Designing an antibody Fv against a DsrE/DsrF-like protein

How does an antibody hold a surface where charge and grease lie side by side? This site, on a DsrE/DsrF-like family protein from Heliomicrobium, mixes carboxylates, lysines and loop backbone with prolines and aromatic rings. A binder must replace the water it strips from the polar groups while fitting closely against the nonpolar ones.

The target sequence: MKIIYHVGDMQGWPKVFNSLGGFFQVAPQSFDLLILANGPGVQGLVKTDNPQGDFSPYERLPELVEKGAKILACENALRRNNIDVKDLPAFVSTVSSSIVELAEKQAAGYSYIRA

The starting Fv: VH: EVKLHQSGAELVNPGASVKISCKAPGYTSIENFIEWVKQRPGHGLEWIGEINANTGRTNYNEKFKDKATFTADTSSNTAYMQLSSLTSDDSAVYYCAKNMSRYWGQGTTVTVSS VL: DIELTQSPSSMYASLGERVTITCKASQDVKLFLNWFQQKPGKSPKTLIYHARYLFDGVPSRFSGSGSGQDYSLIISSLEFEDMGIYYCLQLSGSPSTFGGGTKLELK

Numbering is sequential along each chain and follows no antibody convention. All structures and effects here are computed, and none has been confirmed by experiment. Each variant is built on and compared with the baseline, meaning the best design so far.

Variant 1. Q: Is heavy-chain N99Y harmful or helpful? A: Helpful, the prediction says. In CDR-H3, the asparagine lies against target K86 and hydrogen-bonds to its backbone and to D87. Tyrosine gives up those bonds but spreads across target D84, K86 and D87, forming a hydrogen bond with D84. Heavy-chain R102 also loses its bond to the target L88 backbone. The broader coverage probably outweighs these losses, and N99Y enters the baseline.

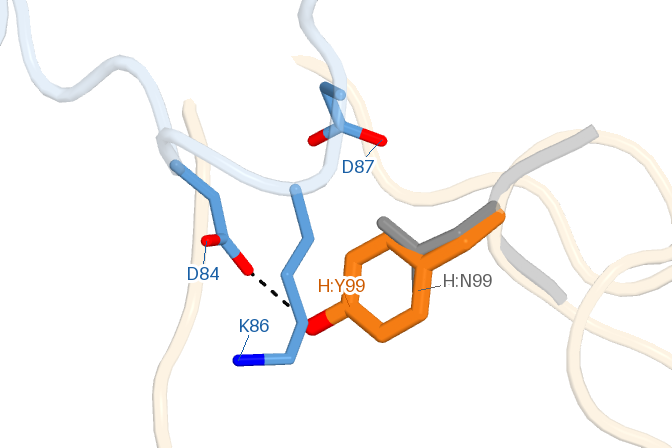
Heavy-chain N99Y beside target D84, K86 and D87, with the old side chain gray, the new one orange and target residues blue. Dashes in these pictures mark polar contacts in a single prediction; the description keeps to bonds found in a majority of the models.

Variant 2. Q: How would you describe the impact of heavy-chain R102W on binding? A: Negligible, as modelled. This CDR-H3 arginine hydrogen-bonds to the target K86 backbone, whereas tryptophan finds no lasting partner. Heavy-chain V2 loses touch with K86, and heavy-chain Y99 trades target D84 for K47 and Y58. Either the arginine's bond matters little or the rearrangement compensates. The baseline keeps R102.

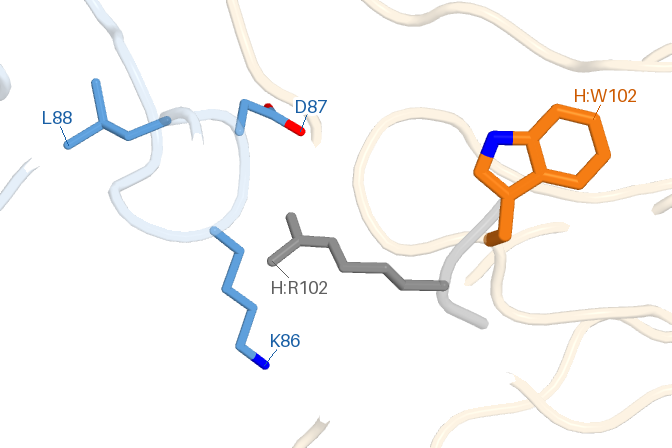
Heavy-chain R102W with target K86, D87 and L88.

Variant 3. Q: Does heavy-chain E31N+Y99R+M100H strengthen the hold on the target? A: No, predicted binding stays roughly where it was. In CDR-H1, asparagine removes a negative charge near target D49 and moves from T48 to V46 and D87. Arginine at 99 forms salt bridges with target D84 and D87, and histidine at 100 hydrogen-bonds to target Y58, which methionine only grazes. However, heavy-chain V2 and Y103 leave target K86, and heavy-chain F33 leaves D49. Gains and losses may cancel, and the baseline stands.

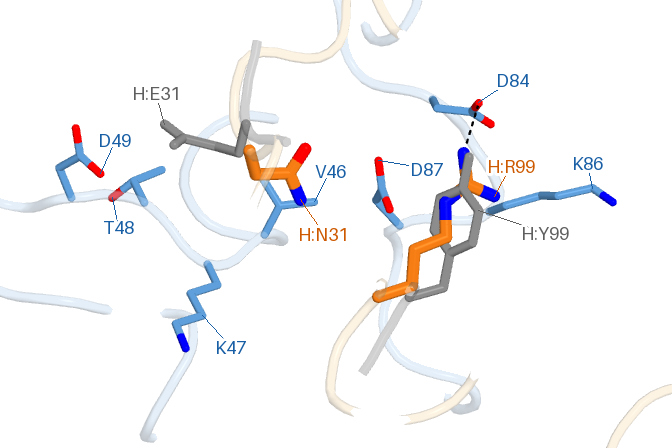
Heavy-chain Y99R and E31N among target V46, K47, T48, D49, D84, K86 and D87.

Variant 4. Q: Is heavy-chain N52W+R57T with light-chain H50L harmful or helpful? A: Very harmful, by prediction. In the baseline's CDR-H2, N52 hydrogen-bonds to target D49 while R57 rests against D49 and P51. In CDR-L2, H50 covers target P89 and A90 and bonds to the A90 backbone. The variant cannot be placed reliably, so its new contacts are unknown. Lost hydrogen bonds and tryptophan's bulk are plausible causes, but no single substitution can be blamed. None is kept.

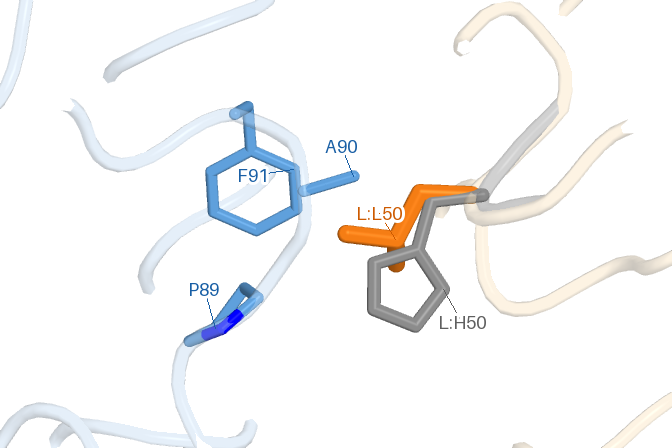
Light-chain H50L, overlaid on the baseline pose, with target P89, A90 and F91.

Variant 5. Q: How would you describe the impact of heavy-chain N52S on binding? A: Strongly negative, in the prediction. This substitution alone leaves the complex without a trustworthy arrangement. Serine can donate a hydrogen bond, but it is shorter than asparagine and may not reach target D49 or support the loop in the same way. N52 stays, and its replacement could also explain variant 4.

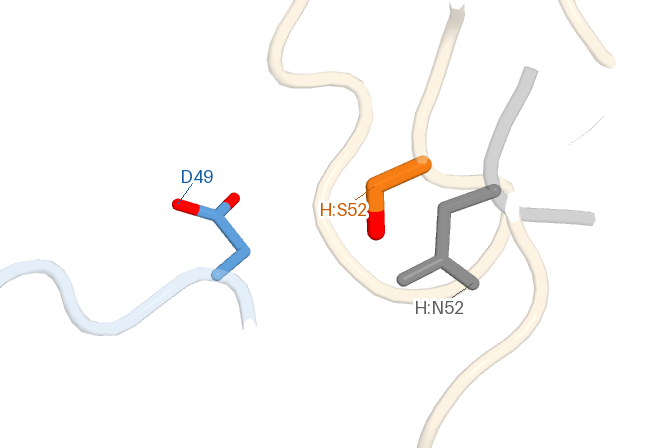
Heavy-chain N52S beside target D49.

Variant 6. Q: Does heavy-chain Y99P strengthen the hold on the target? A: No, predicted binding gets much weaker, and no dependable binding geometry emerges. Proline has neither the reach to cover target D84, K86 and D87 nor a hydroxyl for D84. It also restricts the backbone, which may distort CDR-H3. The tyrosine remains.

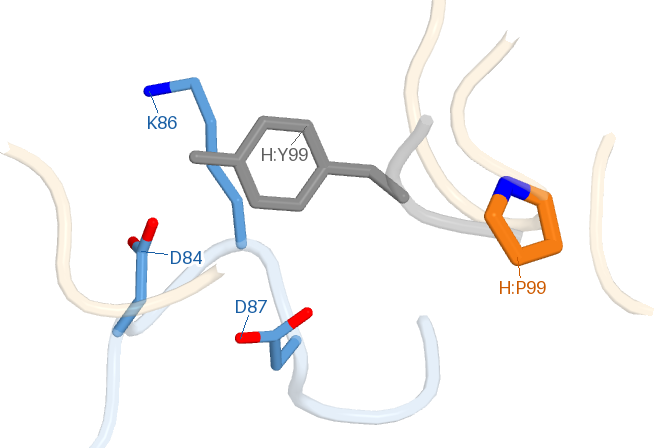
Heavy-chain Y99P, overlaid on the baseline pose, with target D84, K86 and D87.

Variant 7. Q: Is heavy-chain E31T+Y99H with light-chain L31P harmful or helpful? A: Harmful, according to the model. Threonine removes the charge near target D49 and shifts from T48 to V46 and D87. Histidine still meets target K86 and bonds to D87, but loses D84. In CDR-L1, proline touches target P62 where leucine touched E66. The smaller ring at 99 or a stiffer light-chain loop could be responsible, and this variant cannot separate them. The baseline is unchanged.

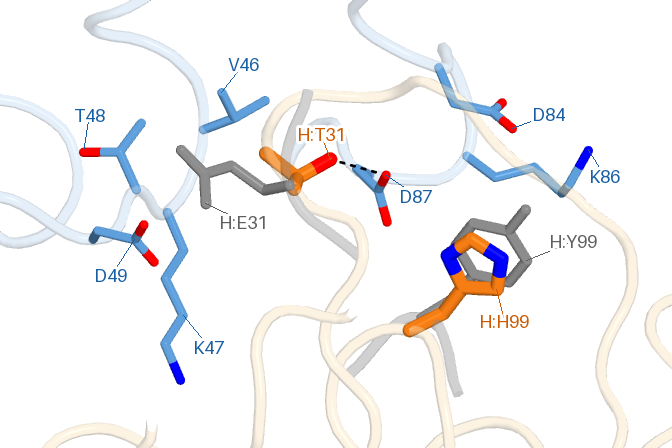
Heavy-chain Y99H and E31T among target V46, K47, T48, D49, D84, K86 and D87.

Variant 8. Q: How would you describe the impact of heavy-chain E31N+F33Y+M100N on binding? A: Positive, as computed. N31 again removes the like charge near target D49 and meets V46 and D87, now also bonding to the K47 backbone. At CDR-H1 position 33, the ring still lies against target K47 and T48, while tyrosine adds hydrogen bonds to the T48 and D49 backbone and the D49 side chain. Position 100 makes only glancing contact before and after, and heavy-chain I30 loses its packing against target N82. Better polar pairing with the loop around D49 is the likely benefit, though the credit is shared. All three substitutions join the baseline.

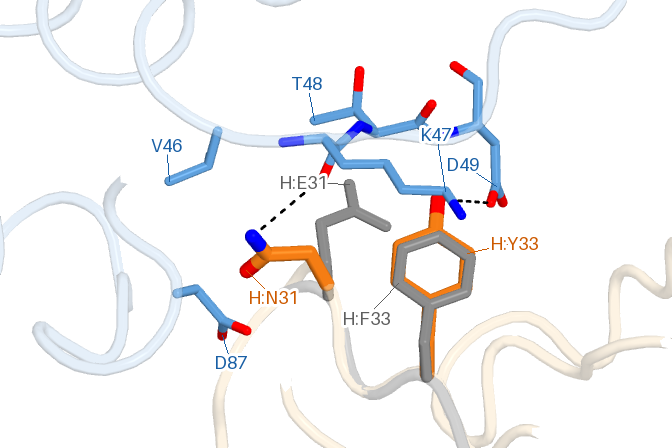
Heavy-chain F33Y and E31N with target V46, K47, T48, D49 and D87.

Variant 9. Q: Does light-chain R52K strengthen the hold on the target? A: No, modelled binding hardly moves. The CDR-L2 arginine forms a salt bridge with target E66, while lysine keeps the charge but makes no persistent contact. The bridge seems to add little, perhaps because water competes well for both partners. The baseline retains R52.

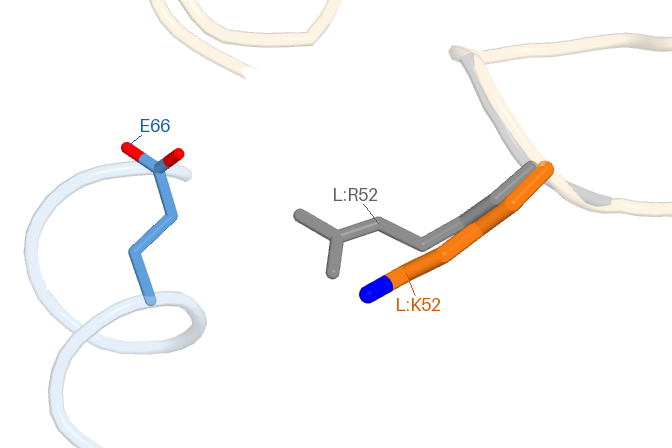
Light-chain R52K beside target E66.

Variant 10. Q: Is heavy-chain N31K+N52P with light-chain L31G harmful or helpful? A: Severely harmful, the model suggests, leaving no credible placement of the Fv. Lysine replaces an asparagine bonded to the target K47 backbone, proline removes the donor to target D49, and glycine deletes a side chain lying against target P62 and E66. Given variant 5, losing N52 may be enough, although the others could contribute. Nothing carries forward.

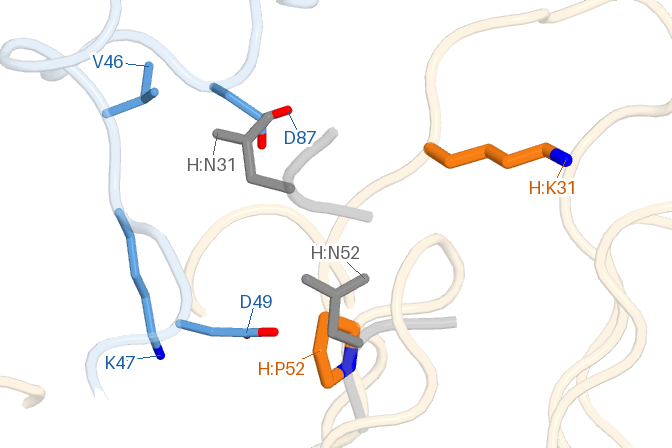
Heavy-chain N31K and N52P, overlaid on the baseline pose, with target V46, K47, D49 and D87.

Variant 11. Q: How would you describe the impact of heavy-chain Y99A on binding? A: Negative, by prediction. Alanine just brushes target D87, giving up tyrosine's contacts with D84 and K86, and heavy-chain V2 also leaves K86. Heavy-chain Y27, I30 and N100 pick up target D87, T48 and Y58, respectively, but these apparently cannot replace a large side chain. The loss is milder than with proline, consistent with proline also disturbing the loop. Y99 stays.

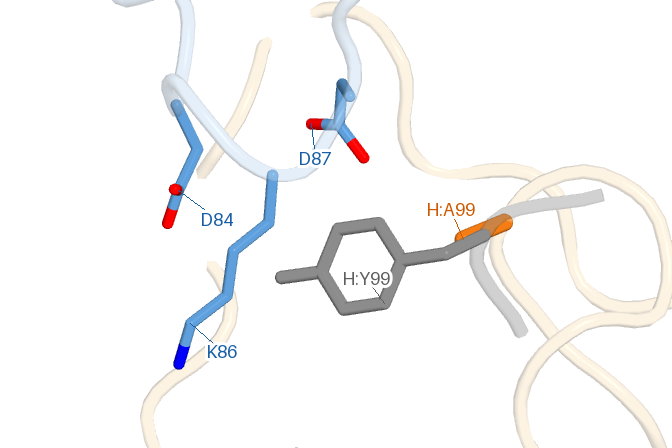
Heavy-chain Y99A with target D84, K86 and D87.

Variant 12. Q: Does light-chain Y53I strengthen the hold on the target? A: No, binding is expected to weaken. The CDR-L2 tyrosine lies against target A90 and F91, while isoleucine reaches only A90. Being nonpolar appears insufficient here, and the longer, flat ring probably matters for meeting F91. The baseline keeps Y53.

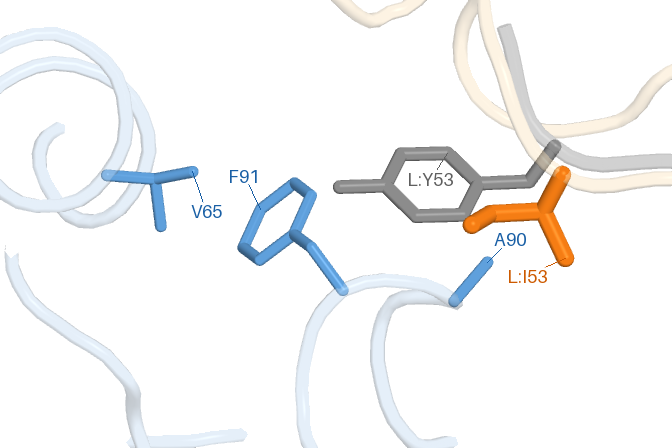
Light-chain Y53I with target V65, A90 and F91.

Variant 13. Q: Is heavy-chain I34Y+R57K+Y99W harmful or helpful? A: Neither, on the computed evidence. Position 34 has no regular target partner either way. Lysine at 57 loses target P51 but stays against D49 and bonds to its backbone. Tryptophan keeps target K86 while losing D84 and D87. Heavy-chain I30 regains its packing with target N82, and heavy-chain N31 leaves V46. Another large ring may be tolerable at 99, or the other substitutions may hide its cost. The baseline holds.

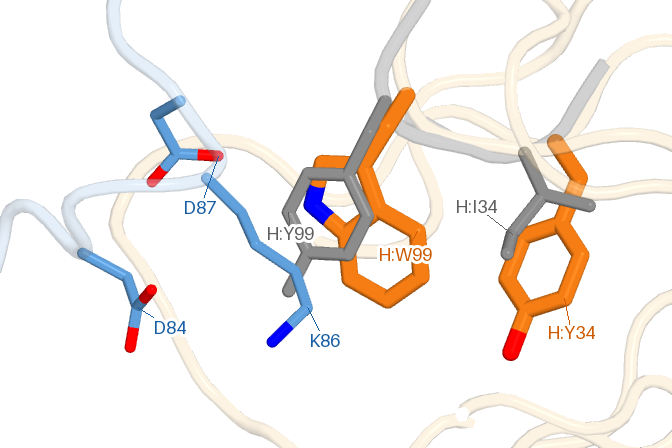
Heavy-chain Y99W and I34Y, shown with target D84, K86 and D87.

Variant 14. Q: How would you describe the impact of heavy-chain R57T+N100M with light-chain Y49V on binding? A: Positive, in the model. Threonine gives up target P51 but hydrogen-bonds to D49. The restored methionine settles against target D87, where asparagine only skimmed K47 and Y58. In the light-chain framework, valine retains little of tyrosine's contact with target A90, while neighboring light-chain H50 gains F91. Heavy-chain I30 again fits against target N82, and heavy-chain N31 loses V46 and D87. An added donor for D49 and adjusted packing may explain the gain, but no substitution is isolated. All three enter the baseline.

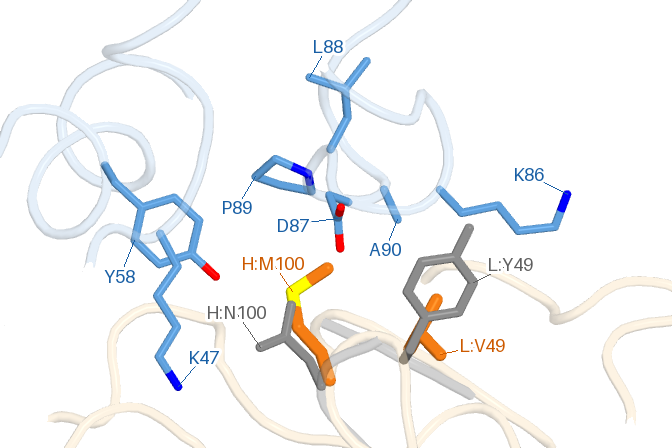
Heavy-chain N100M and light-chain Y49V with target K47, Y58, K86, D87, L88, P89 and A90.

Variant 15. Q: Does heavy-chain E50F+T55D with light-chain Y53A strengthen the hold on the target? A: No, predicted binding falls sharply, and the Fv's position becomes uncertain. In CDR-H2, phenylalanine cannot make glutamate's salt bridge with target K47, and aspartate puts a negative charge where threonine bonded to target D49. Alanine removes the ring over target A90 and F91. Any of these could hurt, and none is adopted.

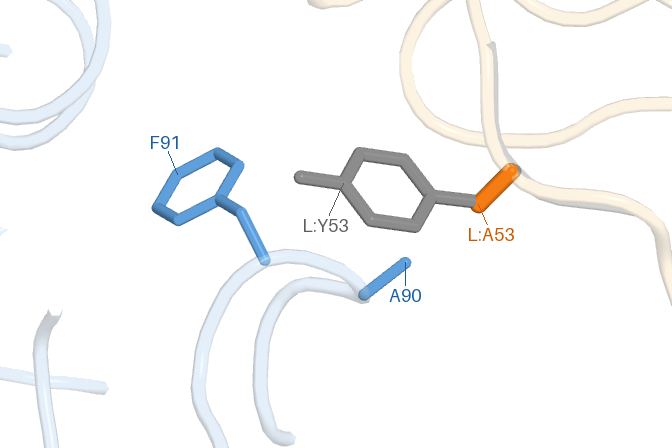
Light-chain Y53A, overlaid on the baseline pose, with target A90 and F91.

Variant 14 is the best design overall, with a confidently modelled interface and far better predicted binding than the start. It carries heavy-chain E31N+F33Y+R57T+N99Y and light-chain Y49V, with heavy-chain position 100 back at methionine.

Its sequence: VH: EVKLHQSGAELVNPGASVKISCKAPGYTSINNYIEWVKQRPGHGLEWIGEINANTGTTNYNEKFKDKATFTADTSSNTAYMQLSSLTSDDSAVYYCAKYMSRYWGQGTTVTVSS VL: DIELTQSPSSMYASLGERVTITCKASQDVKLFLNWFQQKPGKSPKTLIVHARYLFDGVPSRFSGSGSGQDYSLIISSLEFEDMGIYYCLQLSGSPSTFGGGTKLELK

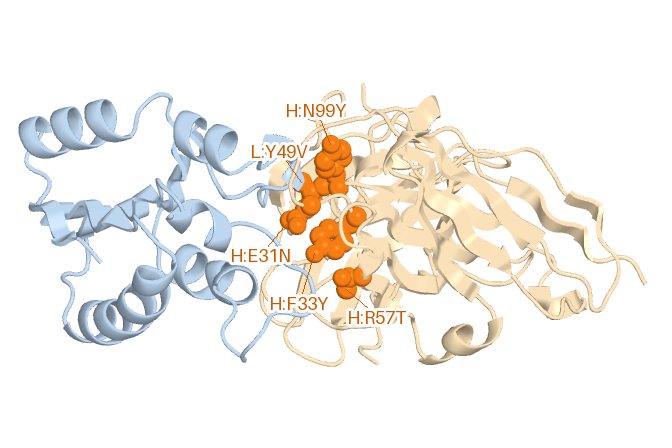
The whole final complex, with the target pale blue, the binder pale orange and side chains that differ from the start as orange spheres.

So what does this target want? Around target K47, T48 and D49, the predictions favor neutral hydrogen-bond donors: heavy-chain N31, Y33, N52, T55 and T57, with heavy-chain E50 pairing with K47. The case is clearest for N52, since the others change only in combinations. Across target D84, K86 and D87, they favor a large side chain at heavy-chain 99, with tyrosine best supported. Over target P89, A90 and F91, they favor the ring of light-chain Y53, with light-chain H50 alongside. Heavy-chain R102 and light-chain R52 appear more forgiving.

The predictions argue against replacing heavy-chain N52, putting alanine or proline at heavy-chain 99, or shrinking light-chain Y53. More tentatively, they discourage negative charge next to target D49.